How can a small antibody domain hold a surface where oily side chains sit among charged ones and exposed loop backbone? Burying the oily groups is favorable, but polar groups stripped of water need new partners. That is the problem posed by this site on a Stage 0 sporulation protein A homolog from a Lachnospiraceae bacterium.

Target sequence: MPVRILVIDDEKPLLHMMTDTLHRVCSKQDEIVSFSSAKELRRCEDRHFDVAFIDVRLGNISGVTFAKELLKDSPKCNIIYVTADDTVQAGIFSTRPSGYILKPYTDEEIRAELDNLRYPVSK

Starting nanobody: QVQLQESGGGLVQPGGSLRLSCAASGDISSFAIAGWYRQSPGKQRELVATISSDGTTYHVYSVKGRFTISRENAKNAWYLQMNSLKPEDTGVYYCHARLLGRSRSWGQGTQVTVSS

Predicted complex (target, then binder):
Amino acid sequence: MPVRILVIDDEKPLLHMMTDTLHRVCSKQDEIVSFSSAKELRRCEDRHFDVAFIDVRLGNISGVTFAKELLKDSPKCNIIYVTADDTVQAGIFSTRPSGYILKPYTDEEIRAELDNLRYPVSK
Amino acid sequence: QVQLQESGGGLVQPGGSLRLSCAASGDISSFAIAGWYRQSPGKQRELVATISSDGTTYHVYSVKGRFTISRENAKNAWYLQMNSLKPEDTGVYYCHARLLGRSRSWGQGTQVTVSS
């Protein structure tokens, strides 16, 4: 079964970096959905995701806040936070994340996070 | 401990070129990814380009086609060739390295000024 992966980052160059990485490390059958803003979730008809790579800072809102909203519809989504610094944001652990990655990252680091998910995904 | 030192900045006219160098000291056998960031006056430091240990590169859209990152592992060095420079490229350029695990190192910065 294809894995459905969300990527969200309000900085489009960094969004593109992650989608390029995922296209290299994931199966061609996997679905990669990218948002440049949190508002796109409300416009998304299928809000079920197996994995979400979420930038900790999404403009004026927290990636933690976005993750909480996502988890209402996808309570077993594997949350992987992506951050520019190593300061842990308040409330991050309340979303029970599967991972936490510093930017910039390598293909191998993304592959390792996908191989060590908290919640199982169909294969 | 890894220490990074930039060189090659300066004043250049629009359309000109500069080549930035980053020299690393200490043990860099554990480098995962090397890169360049820049900071324009009054703005946050932003990613410019990266190169991983396997040679995979990434350049942000605003510099793609004009800047080229390269790495010389034997010399513990990486470079940013900057062509077709624009006034918008003015800023302090920092070399950056992320080691295996979660450690990272920054250079002290080199000024690039693109002005007529």

All structures here are predictions, and each binding outcome is computed from the modelled interface rather than measured. Residues are numbered sequentially along each chain, not by an antibody scheme. Replacements are always in the binder, whose three variable loops are CDR1, CDR2 and CDR3.

What does I33→G do in CDR1, where the isoleucine rests against target P104 and T106? Computed binding drops sharply from the starting level, and the binder has no reliable placement. Glycine removes the side chain and loosens the backbone, probably leaving this target loop without a nonpolar support.

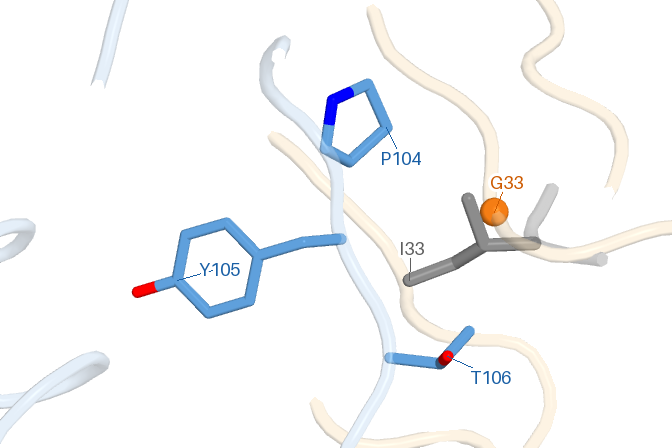
I33→G beside target P104, Y105 and T106, with the old residue in gray, the new one in orange and the target's residues in blue. In every panel, a dashed line is a polar contact in that particular model; the discussion ignores those that don't recur across predictions.

How do H96→K, R98→Y and R104→Y fare together in CDR3? Binder H96 touches target P104. Binder R98 lies against target L102, hydrogen-bonds to the P104 backbone and forms a salt bridge with E109, while binder R104 hydrogen-bonds to the backbone of target A84 and K103. The trio is predicted to impair binding severely, and no dependable complex emerges. Losing the arginines' polar links is a plausible cause, though the three effects cannot be separated.

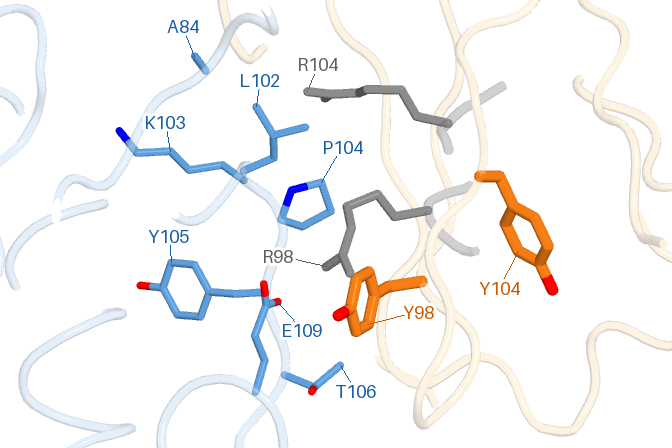
R98→Y and R104→Y near target A84, L102 to T106, and E109.

What about T56→I and Y58→D in CDR2, with L100→F in CDR3? Of these, only Y58 has steady contacts, a hydrogen bond to the backbone of target P13 and packing against M17. The combination is expected to hurt greatly and leaves the binder's position uncertain. A short, charged aspartate seems a poor partner for methionine, but the other replacements may contribute.

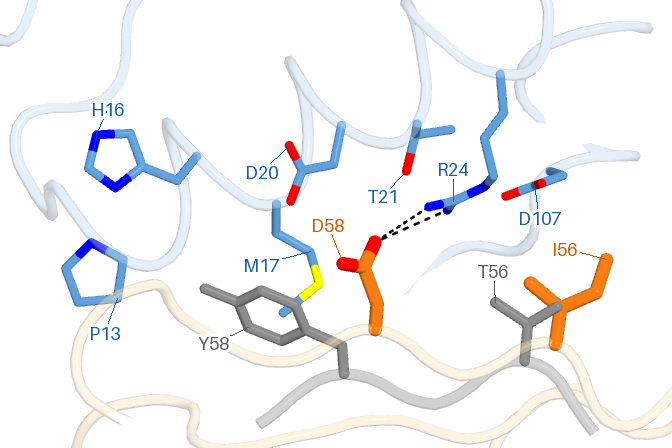
Y58→D and T56→I near target P13, H16, M17, D20, T21, R24 and D107.

How does S52→H affect a CDR2 position that sits against target T106? Computed binding goes down, and the model cannot settle on an arrangement. The histidine ring may need more room than serine's place offers.

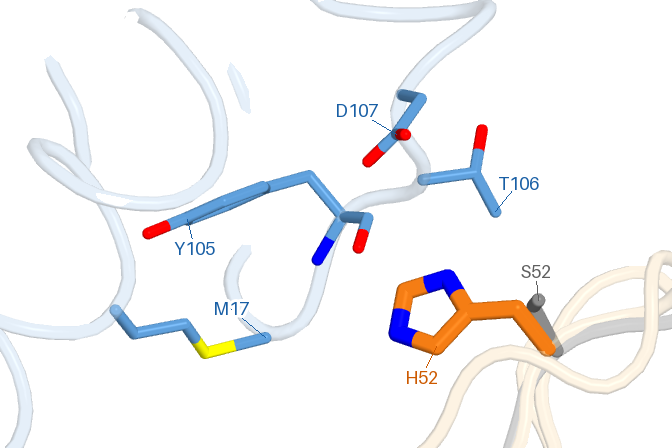
S52→H laid onto the earlier design's pose, near target M17, Y105, T106 and D107.

What follows from Y58→P alone, at the residue meeting target P13 and M17? It is predicted to impair binding greatly, with no trustworthy fit between the proteins. Proline lacks tyrosine's reach and hydroxyl, and it may also distort the binder's backbone.

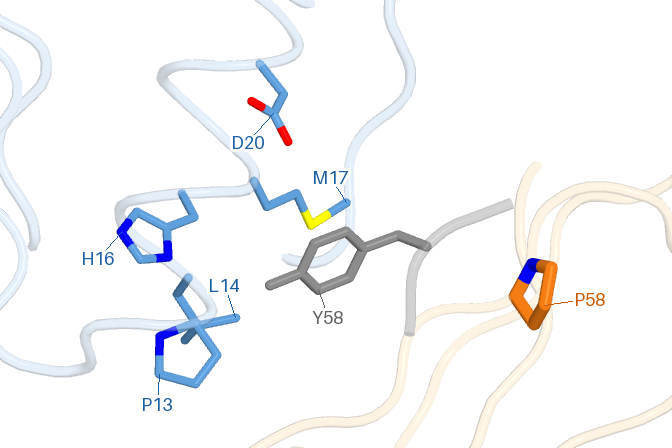
Y58→P near target P13, L14, H16, M17 and D20.

How does G101→E play out at a CDR3 glycine with no steady target contact? Computed binding falls steeply, and the docking becomes uncertain. Contacts do not explain this, but the loop may need a backbone shape that glycine adopts most easily.

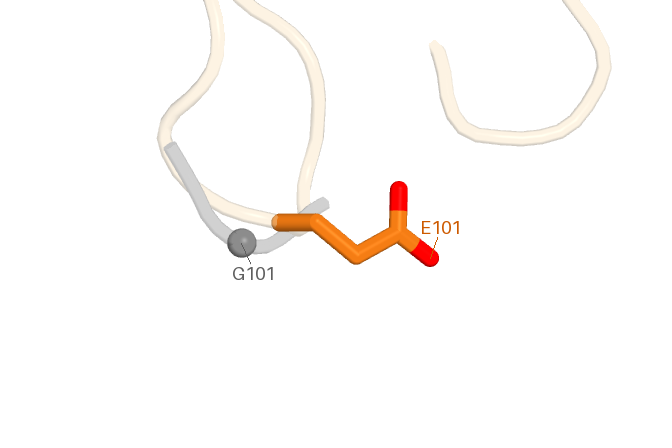
G101→E, with no target residue close enough to be drawn.

What happens with L99→R, also in CDR3 and also without a steady contact? It is predicted to improve binding, so this variant takes over from the start as the best design so far. The arginine makes no lasting contact itself, but binder L100 now rests on target E109 and binder R104 on target P104. The benefit may be indirect, through a shifted loop or added positive charge near an acidic surface.

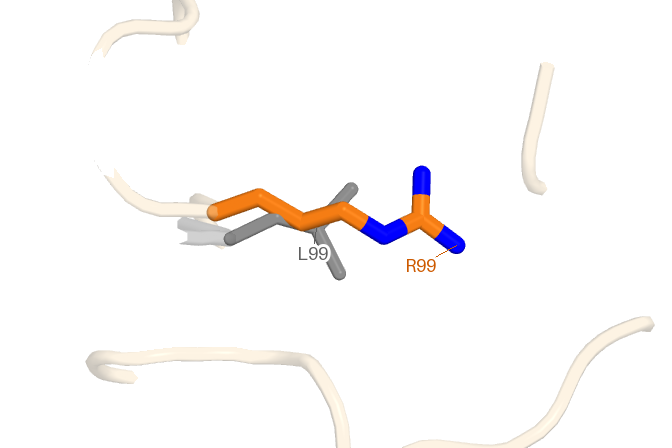
L99→R, with no target residue near enough to be shown.

With R99 in place, what does R104→D do to the binder residue lying against target P104? It is expected to hurt badly, and the model finds no convincing placement. Aspartate is much shorter and cannot donate hydrogen bonds to backbone carbonyls, as the arginine appears to do in the starting design.

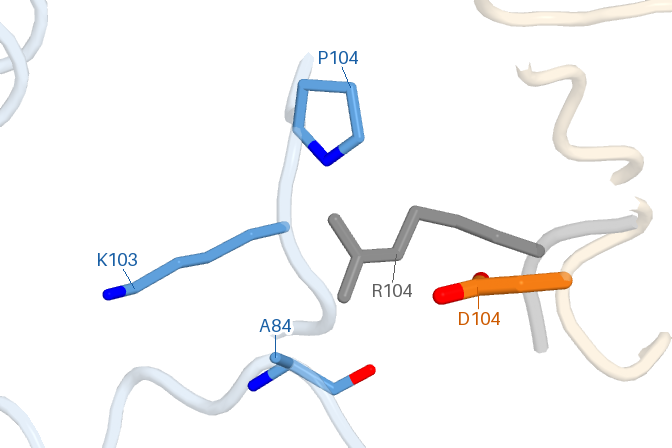
R104→D laid onto the earlier design's pose, near target A84, K103 and P104.

How does R98→W fare, given the arginine's contacts with target L102, the P104 backbone and E109? Computed binding goes far down, leaving the complex poorly defined. Tryptophan offers nonpolar surface but no salt bridge. Like the earlier tyrosine, it probably cannot match arginine's combination of reach, charge and hydrogen bonding.

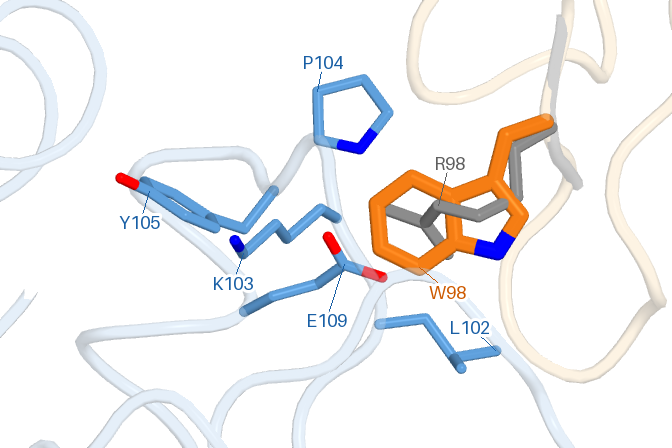
R98→W laid onto the earlier design's pose, near target L102 to Y105 and E109.

What comes of L100→T, where the binder's leucine leans on target E109? The replacement is predicted to impair binding heavily, and no reliable arrangement is found. Threonine may be too short to cover the carbon portion of the glutamate side chain.

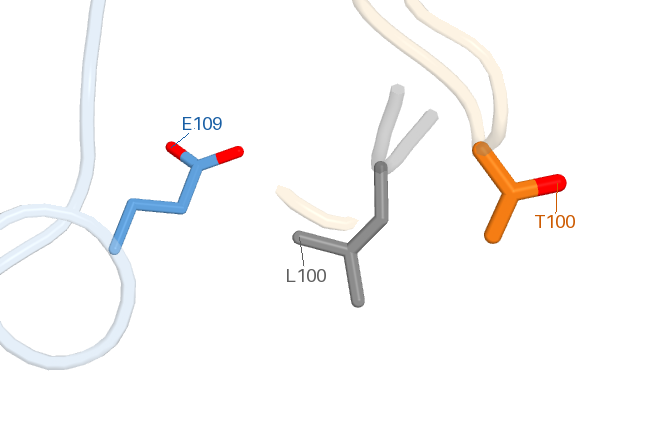
L100→T laid onto the earlier design's pose, beside target E109.

What is the joint effect of S30→R in CDR1 with L100→W and S103→A in CDR3? Binder S30 has no steady contact, binder L100 touches target E109, and binder S103 hydrogen-bonds to target D86. Computed binding goes up, and all three join R99 in the best design so far. The tryptophan spreads across target T106, E108 and E109, the alanine touches D86 without the hydrogen bond, and R30 makes no steady contact. Broader coverage is an appealing explanation, but no replacement is isolated, and the earlier set containing L100→F shows that a ring here is no guarantee.

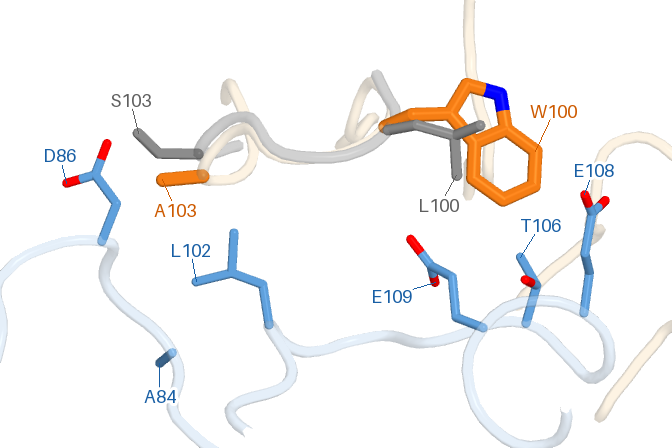
S103→A and L100→W near target A84, D86, L102, T106, E108 and E109.

How do S53→N and Y58→W work together in CDR2? S53 has no steady contact, while Y58 hydrogen-bonds to the backbone of target P13 and now lies against H16 and M17. The pair is expected to help, and both are carried forward. W58 rests on target P13 and M17 without the hydrogen bond, and N53 has no lasting partner. Binder R104 regains its bond to the target K103 backbone, while binder T50, Y61 and A103 lose contact with target M17, H16 and D86, respectively. Alongside the aspartate and proline results, this suggests that aromatic packing matters more than the hydroxyl, although N53 may share the credit.

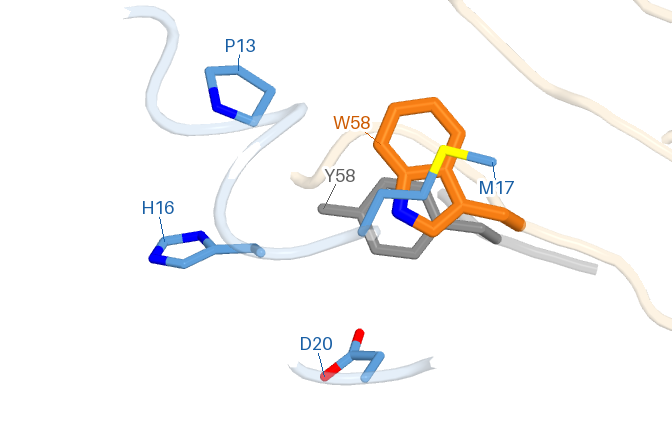
Y58→W near target P13, H16, M17 and D20.

What results from pairing I33→V with G101→L? The isoleucine touches target P104 and T106, and the glycine only grazes target L102. Computed binding drops a long way below the best design so far. V33 keeps P104 but loses T106, and L101 finds no steady partner. Either the shorter side chain or the loss of glycine could be responsible, since both positions have already proved sensitive.

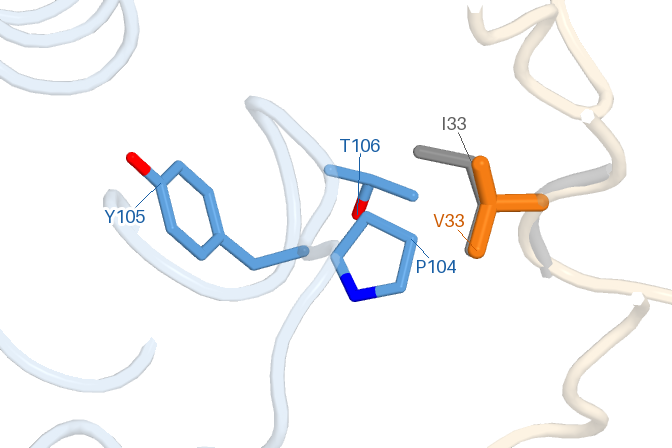
I33→V beside target P104, Y105 and T106.

What does S52→W do at the serine against target T106? It is expected to hurt severely, and the binder cannot be placed with confidence. As with histidine, the likely problem is a ring crowding a tight space.

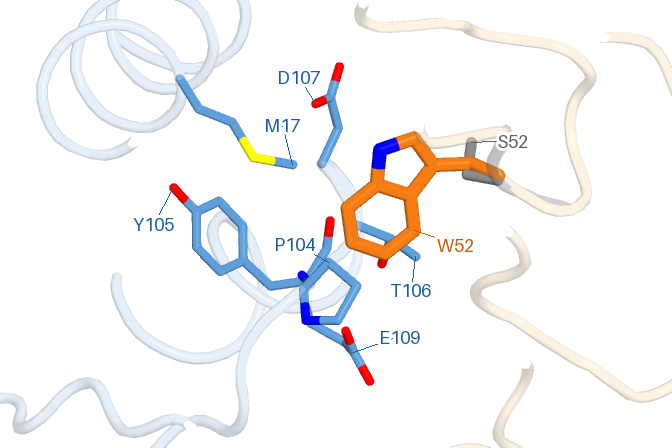
S52→W laid onto the earlier design's pose, near target M17, P104 to D107, and E109.

How do I33→N and T56→Q fare, when I33 meets target P104 and T106 and T56 just brushes R24 and D107? They are predicted to impair binding greatly, with no well-defined complex. Polar asparagine probably suits the proline ring poorly, though the glutamine's share is unknown.

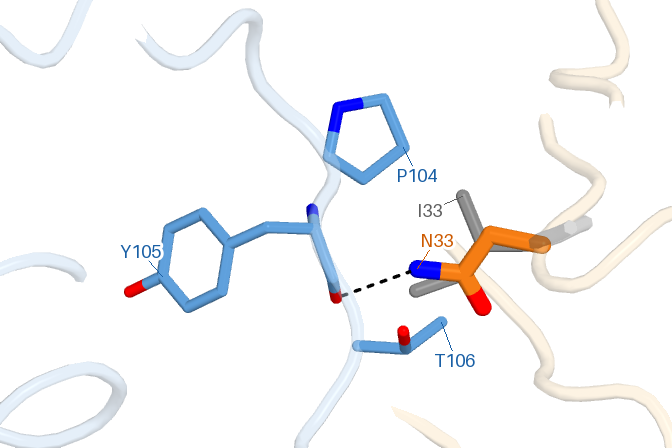
I33→N beside target P104, Y105 and T106.

What happens with R102→D in CDR3, where the arginine lies along target Y100 and L102? Computed binding goes down sharply. The aspartate loses target Y100 and scarcely reaches L102. It likely lacks the length for this packing, and its charge may be unwelcome near target D85 and D86.

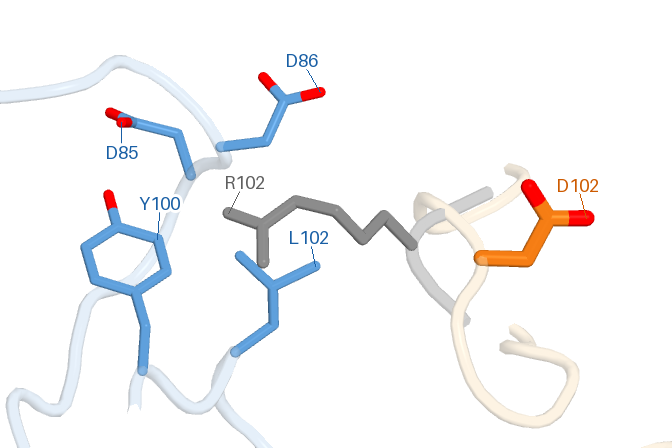
R102→D near target D85, D86, Y100 and L102.

The best design overall carries S30→R, S53→N, Y58→W, L99→R, L100→W and S103→A. Its predicted binding is far better than the start's, although the modelled interface is only moderately confident.

Final nanobody: QVQLQESGGGLVQPGGSLRLSCAASGDISRFAIAGWYRQSPGKQRELVATISNDGTTWHVYSVKGRFTISRENAKNAWYLQMNSLKPEDTGVYYCHARRWGRARSWGQGTQVTVSS

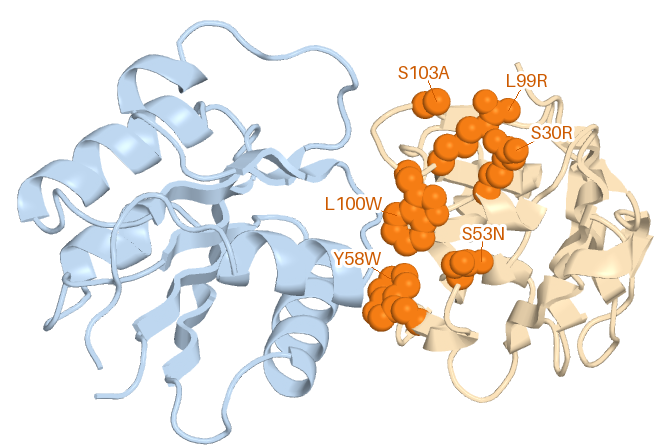
The whole final complex, with the target in pale blue, the binder in pale orange and side chains that differ from the start as orange spheres.

For this target, the predictions favor a binder that surrounds target P104 and T106, with isoleucine at binder position 33 and a small residue at 52. Binder T50 and H96 also touch that proline, though neither is tested alone. Three binder arginines appear to carry much of the interface: R98 reaches target L102, the P104 backbone and E109, R102 covers target Y100 and L102, and R104 bonds to the target backbone at A84 and K103.

On the target's helices, the favored design puts broad aromatic side chains at binder 58, over P13 and M17, and at binder 100, over E108 and E109. Framework L47 and V60 add contacts with target L14 and P13. Away from direct contact, the predictions favor arginine over leucine at binder 99 and keeping glycine at 101. They argue against shrinking binder 33, 58 or 100, putting a ring at 52, and trading the interface arginines for acidic or aromatic residues.